The target is the pEK499-p136 HEPN domain-containing protein, named for the bacterial plasmid that carries it; HEPN domains are a widespread family, many of them linked to RNA cutting. Everything below rests on computation: the structures are predicted, the verdicts on binding come from scoring those predictions, and nothing here has been measured in a lab.

Target sequence: MREAGDAGVPFELIIDGDYIATEPFPGLGVNWTFKVYPEQLRERAQEVVRYTARQAIVEISDAMWRYALASDLKRSDESEPAVVLLRALRNAYAHRRDDWAFGKAELPLRWRQLDLVPGMQGLPVSETIFLNEQLLLINDAIYLLDPDSTLTRQVHR

The site is mostly helical. Its greasy stretch includes the target's L41, V48, V49, Y51, A56, I60, A63 and L135, with F11 and L13 on a neighboring strand. Charges sit among and around these: R42 and R66 are positive, while D18, E59 and D146 are negative. The binder is a 92-residue minibinder that meets this surface with two helices joined by a loop.

Starting design: MARRLSRRERRRRRREARILERLAKRFVKLLNMNHKMRKIAAKDKKKARKGKKKGGGKKEFAKDILELIKGYGELLSEFVDAYKELIDILEE

This is the structural model for those sequences.
Amino acid sequence: MREAGDAGVPFELIIDGDYIATEPFPGLGVNWTFKVYPEQLRERAQEVVRYTARQAIVEISDAMWRYALASDLKRSDESEPAVVLLRALRNAYAHRRDDWAFGKAELPLRWRQLDLVPGMQGLPVSETIFLNEQLLLINDAIYLLDPDSTLTRQVHR
Amino acid sequence: MARRLSRRERRRRRREARILERLAKRFVKLLNMNHKMRKIAAKDKKKARKGKKKGGGKKEFAKDILELIKGYGELLSEFVDAYKELIDILEE
Repeated sequence: MREAGDAGVPFELIIDGDYIATEPFPGLGVNWTFKVYPEQLRERAQEVVRYTARQAIVEISDAMWRYALASDLKRSDESEPAVVLLRALRNAYAHRRDDWAFGKAELPLRWRQLDLVPGMQGLPVSETIFLNEQLLLINDAIYLLDPDSTLTRQVHR
Repeated sequence: MARRLSRRERRRRRREARILERLAKRFVKLLNMNHKMRKIAAKDKKKARKGKKKGGGKKEFAKDILELIKGYGELLSEFVDAYKELIDILEE
């Protein structure tokens, strides 16, 4: 990989073809090379981080459901504020509107310093829960699954 | 003078480039995690269709899922840290 820092020198991002594979089109068994220009990434850094948060929230929320089923747990904590919020945020992100869609969630709901009220329906999530709070939300959700996790101890101290 | 970067500005740009490279590498890791999760989801959906949602392999499957959940949390934390460092440089 070339040294990034000189104007006009791109990073070469190597992506395994299997990352983009979907059924019925498996990966090609070859790596894909993309050039990433630092100045373009600088302009888009916030968008990249927001995309990452979207993916993480959706995947974690869906995986928590699978974990509960695999562990023979009927989640007695379905009313936990972090779980309710994570599901609501997941629904907003999964539909790519990035607006709150509470559905049947019982509101109002308080999670840490955030109050979810019905009037927030349809408002952009980015105006009400910031990336740091989304990290706290993920840590709180992991804490419910595994209270001894190193990842979560500092958040709950 | 206007066309040349000072020694201080060159060091700043090299710091920026290292942070941007971290973001790019972590994006590749995100794609790896997404791929792993899609494989796990495909296995789970296949078992659910066949009615095989129990048995001895369930504990290992749940452990794999929990590890991936934690991996997403760590990855996002690393993304946010790199982004904060980038913002700090831009505000200098």

Each step below changes the parent, meaning the best design so far. A mutation is kept only if the result scores above that parent.

Q: F27 sits on the binder's first helix, with its ring against the target's Y51. What does F27->D do?

A: Computed binding goes down, and the parent stays. The model no longer places residue 27 with any confidence, so the contact with Y51 can't be counted on. A likely reason is that a charged side chain is a poor partner for an aromatic ring.

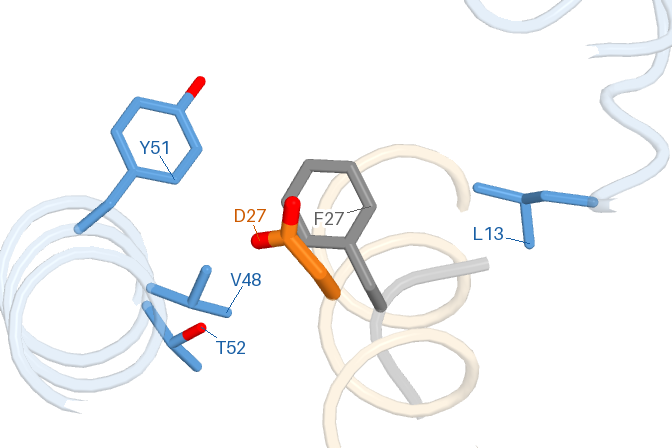
The mutation F27->D near the target's L13, V48, Y51 and T52, with the old side chain in gray, the new one in orange and the target's residues in blue. Dashes in these pictures mark polar contacts in a single prediction; the text goes by what most predictions agree on, which may be fewer bonds.

Q: One helical turn further on, L31 rests against the target's I15. What happens with L31->Y?

A: This one also scores below the parent, which is kept. The tyrosine has no reliable position in the prediction, and the I15 contact goes with it. Tyrosine is bulkier than leucine and carries a polar hydroxyl, so it may simply fit poorly in a spot that held a compact greasy group.

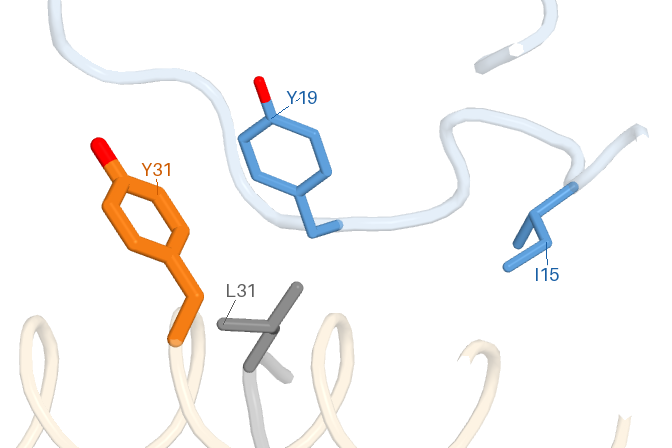
The mutation L31->Y beside the target's I15 and Y19.

Q: K58, in the loop between the helices, touches the target's A70 and forms a salt bridge with its D72. Does K58->R change anything?

A: Hardly: the two designs score about the same, so the parent carries on unchanged. R58 still touches A70, but the salt bridge with D72 is missing from the model. Several first-helix contacts drop out too, including L20 with the target's F11 and L31 with its I15. Arginine keeps the positive charge, which may be why so little changes overall.

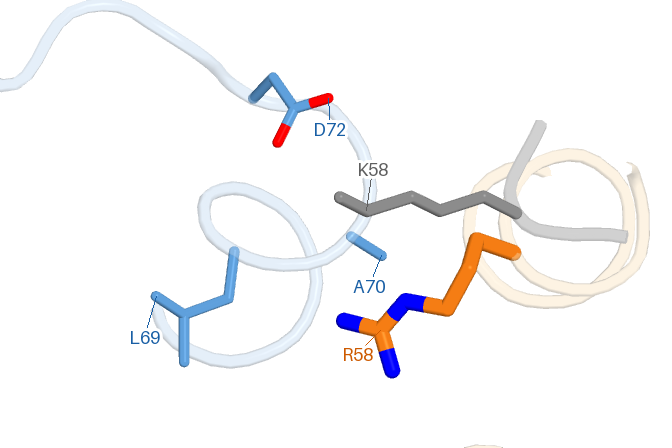
The mutation K58->R near the target's L69, A70 and D72.

Q: Back to F27 and its contact with the target's Y51. What if the replacement is greasy, as in F27->L?

A: Computed binding drops again, and F27 stays in the parent. Leucine, like aspartate before it, is not confidently placed. Leucine is hydrophobic, so lost greasiness can't be the whole story; the size and flat ring of phenylalanine probably matter as well.

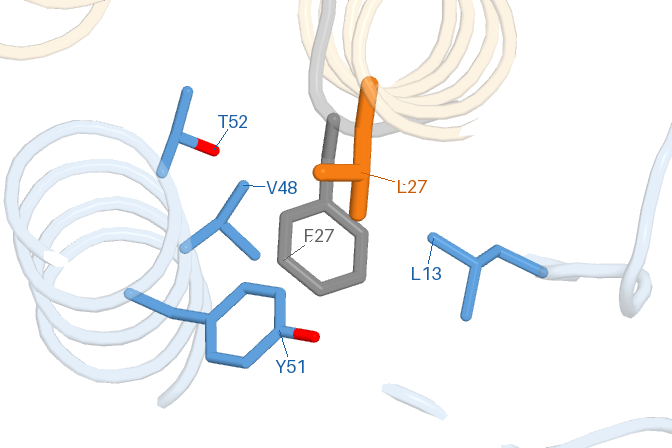
The mutation F27->L near the target's L13, V48, Y51 and T52.

Q: On the second helix, L66 lies against the target's Y67, L145 and D146. What does L66->S do?

A: The result scores below the parent, so leucine remains. The model can't settle on a position for S66, and none of the three old contacts is dependable. Serine is small and polar, and probably can't fill the space that leucine did.

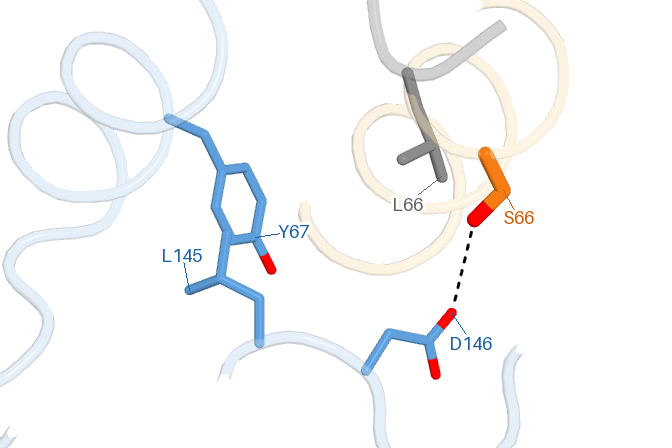
The mutation L66->S near the target's Y67, L145 and D146.

Q: What about a larger side chain at that position, together with a change at its neighbor A62, which touches the target's Y67? The step is A62->N/L66->Y.

A: Down once more, and neither mutation is carried forward. Neither new residue gets a trustworthy position, so the contacts with Y67, L145 and D146 are all in doubt. Both replacements are bigger and more polar than what they replace, which may crowd this edge of the site, but the step can't say which of them does the harm.

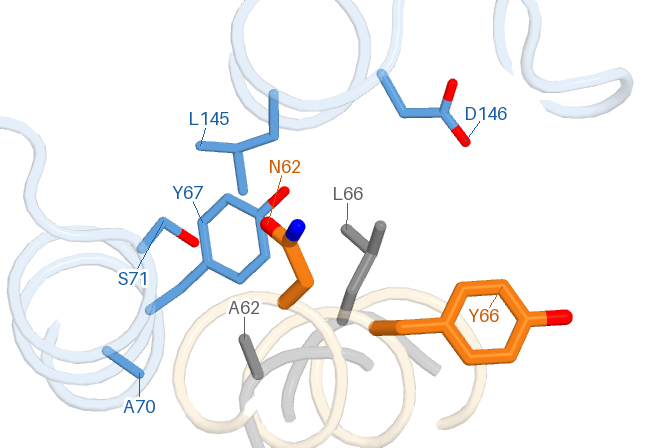
The mutations A62->N/L66->Y near the target's Y67, A70, S71, L145 and D146.

Q: Y72, on the second helix, touches the target's A56, E59 and I60. What does Y72->L do?

A: Computed binding goes up, and L72 joins the parent. At the site itself contacts shrink, with L72 reaching only I60. But the whole pose shifts: F27 now meets the target's L41 and R44, and L23 meets L41, while E16 loses its salt bridge with R42. The gain may therefore come from the smaller side chain letting the helices settle differently, rather than from anything L72 touches.

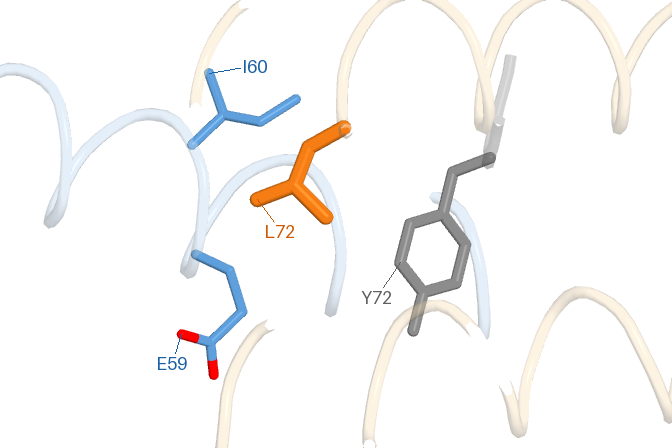
The mutation Y72->L near the target's E59 and I60.

Q: In this new parent, L20 on the first helix touches the target's I15 and P38, while R38, further along, has no steady partner. What does L20->T/R38->A do?

A: Computed binding rises by a wide margin, and both mutations are kept. T20's side chain forms a hydrogen bond with the backbone of the target's V9 and touches F11 and P38. A38 only grazes Q55. Elsewhere, V28 now meets I20 and A21. The new hydrogen bond is a reasonable candidate for part of the gain, since leucine's side chain can't make one, but the two mutations arrive together and can't be credited separately.

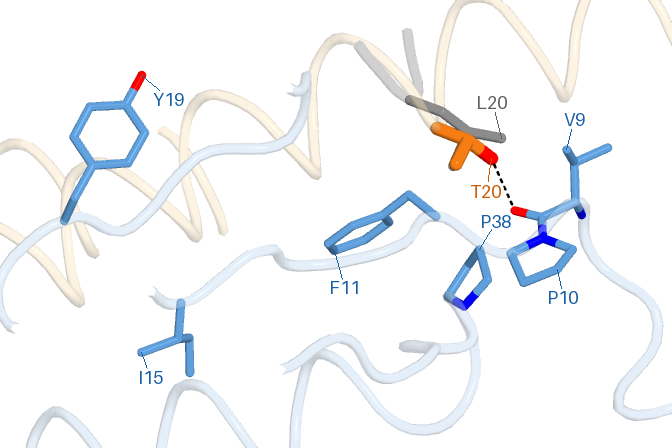
The mutation L20->T near the target's V9, P10, F11, I15, Y19 and P38.

Q: L30, on the first helix, makes only slight contact with the target's A45 and V48. What does L30->M do?

A: The new design scores above its parent and replaces it. M30 sits firmly against both A45 and V48. Around it, Y83 picks up the target's L131, L86 picks up A45, and E60 forms a salt bridge with R66. Methionine is longer and more flexible than leucine while staying greasy, which probably helps it reach these two residues.

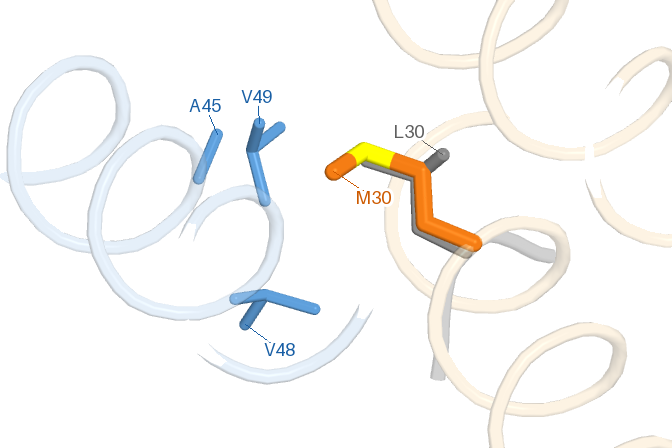
The mutation L30->M near the target's A45, V48 and V49.

Q: Near the end of the second helix, L90 packs against the target's R42. Would a negative charge do better there, as in L90->E?

A: On paper it looks tempting, yet computed binding falls steeply and L90 stays. E90 scarcely meets R42, and the pose shifts. E16 regains a salt bridge with R42, but T20 loses its hydrogen bond to V9's backbone, and F27 loses F11. The parent's E91 already pairs with R42, so a second acid next door may add little to offset those losses.

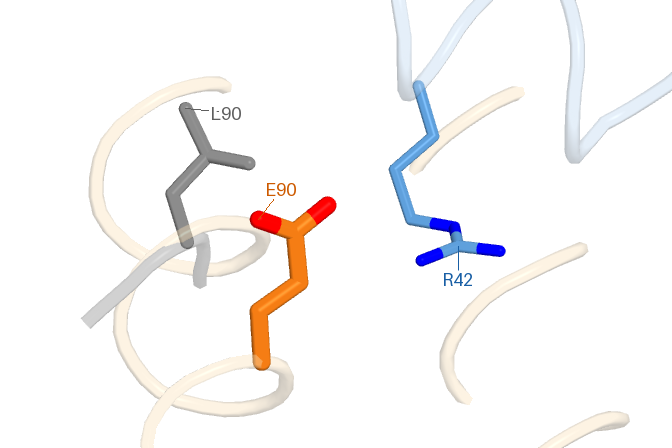
The mutation L90->E near the target's R42.

Q: N32 barely reaches the target's I20, while H35 hydrogen-bonds with D18. What does N32->R/H35->Q do?

A: It scores below the parent, and both original residues remain. R32 does form a salt bridge with D18, as opposite charges would suggest, and Q35 bonds instead to the backbone of Y19. But T20's bond to V9 and F27's contact with F11 disappear. One new charge pair apparently doesn't make up for that, though the two mutations can't be judged apart.

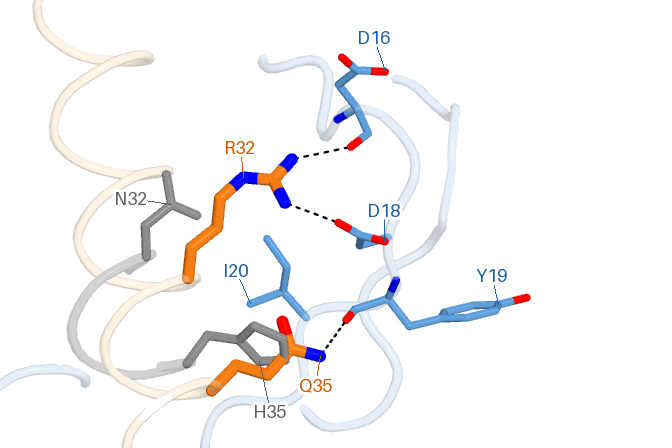
The mutations N32->R/H35->Q near the target's D16, D18, Y19 and I20.

Q: L31 now packs against the target's I20 and V48, and E60 in the loop has its salt bridge with R66. What does L31->A/E60->L do?

A: Computed binding falls a long way, and the parent stands. Neither A31 nor L60 keeps a steady partner, and V28 loses I20 and A21. Alanine is too short to replace leucine's reach, and leucine can't pair with an arginine's charge; either loss could contribute.

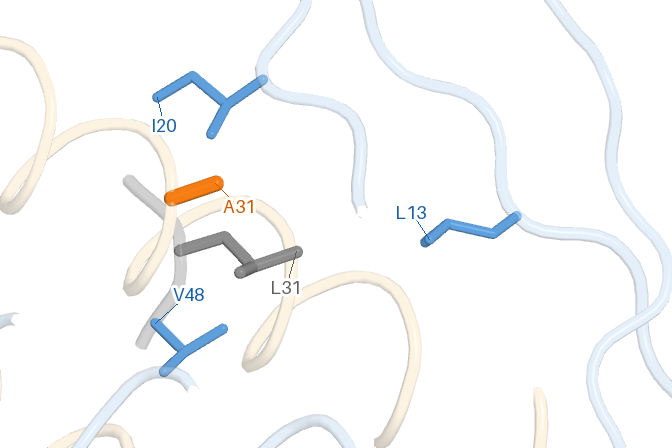
The mutation L31->A near the target's L13, I20 and V48.

Q: On the second helix, I65 touches the target's A63, R66 and Y67, and E91 forms a salt bridge with R42. What does I65->Y/E91->R do?

A: Another steep fall, with nothing carried forward. Y65 still reaches R66 and Y67 and adds A70, but gives up A63. R91 has no steady partner, which makes sense because two positive charges repel. The pose also shifts, costing T20 its bond to V9. The charge reversal is a natural suspect, but the pairing leaves that unproven.

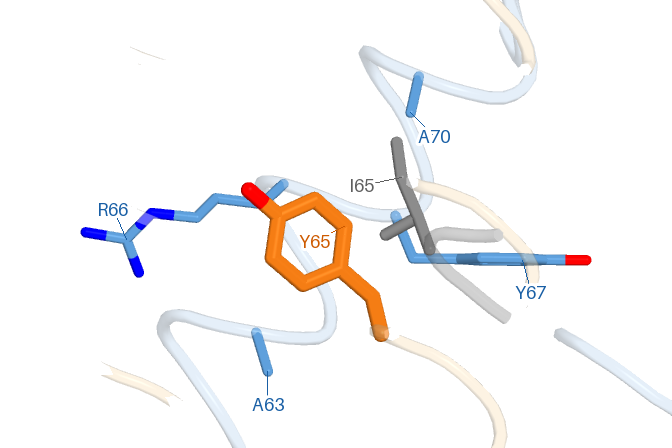
The mutation I65->Y near the target's A63, R66, Y67 and A70.

Q: N34, on the first helix, hydrogen-bonds with the target's T52. What does the small change N34->D do?

A: It scores far below the parent, so asparagine stays. D34 has no confident position, leaving the bond to T52 unsupported. Aspartate is nearly the same size and can also hydrogen-bond, so the contacts alone don't explain such a large drop; the added negative charge is the obvious difference.

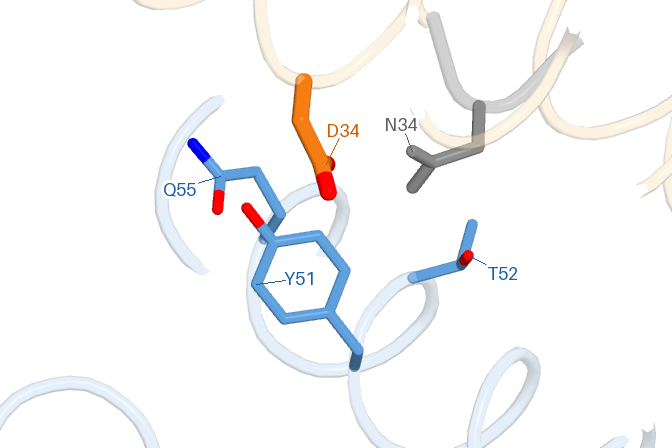
The mutation N34->D near the target's Y51, T52 and Q55.

Q: F27 now touches the target's F11, L13, L41, R44, A45 and V48, while K70 pairs with D146 and touches S149. What does F27->I/K70->R do?

A: Computed binding drops sharply, and the parent is unchanged. Neither new side chain is placed with confidence. Isoleucine is greasy but smaller than phenylalanine and has no ring, so it probably can't cover so wide a pocket. K70->R keeps its charge, but its share of the drop is unknown.

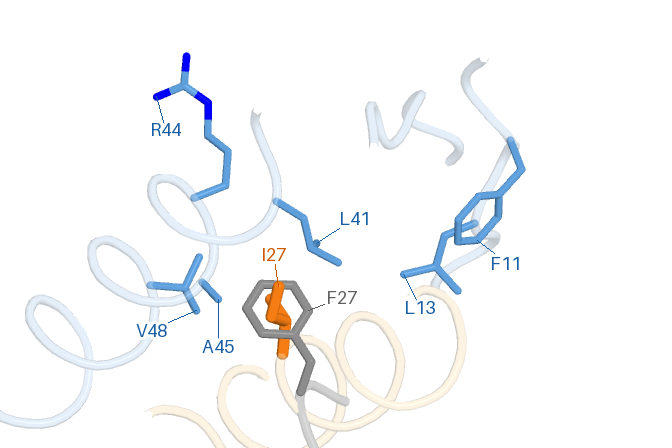
The mutation F27->I near the target's F11, L13, L41, R44, A45 and V48.

Q: Y83, on the second helix, packs against the target's A45, Q46, V49 and L131. What does Y83->K do?

A: The score lands far below the parent, and Y83 is kept. The model gives K83 no dependable position. Three of those four target residues are greasy, so swapping an aromatic ring for a charged chain likely costs good packing.

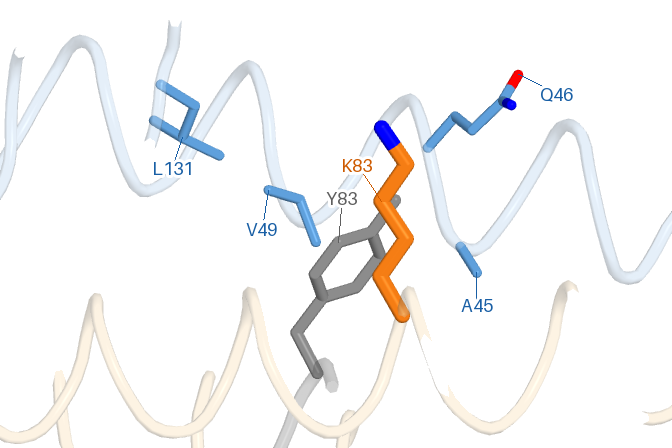
The mutation Y83->K near the target's A45, Q46, V49 and L131.

The best design overall is therefore the parent that came out of L30->M. It carries L20->T, R38->A, L30->M and Y72->L, and scores far above the starting design.

Final design: MARRLSRRERRRRRREARITERLAKRFVKMLNMNHKMAKIAAKDKKKARKGKKKGGGKKEFAKDILELIKGLGELLSEFVDAYKELIDILEE

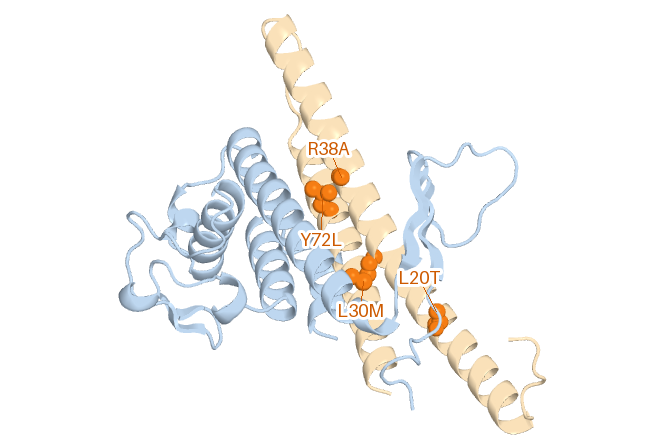
The whole final complex, with the target in pale blue, the binder in pale orange and the side chains that differ from the start as orange spheres.

So what does this target want from a binder? The predictions favor a large aromatic at position 27, set among the target's F11, L13, L41 and V48: aspartate and leucine each score lower there, as does isoleucine alongside K70->R. Y83 also looks worth keeping as an aromatic against A45, V49 and L131, at least over lysine. Mid-sized greasy side chains suit positions 31 and 66, where the larger and smaller replacements tried all do worse, though some were tested in pairs. Methionine is favored at 30, and leucine over tyrosine at 72.

Polar groups pay off in particular places. Threonine at 20 can bond to V9's backbone, although its benefit was seen only together with R38->A. Asparagine is clearly preferred to aspartate at 34. The final model also pairs E91 with R42, E60 with R66 and K70 with D146, so matching the target's charges looks sensible, though no step tests those pairs alone. What the predictions warn against is putting charge into the greasy contacts, or adding it beside an arginine at the expense of packing, as L90->E does.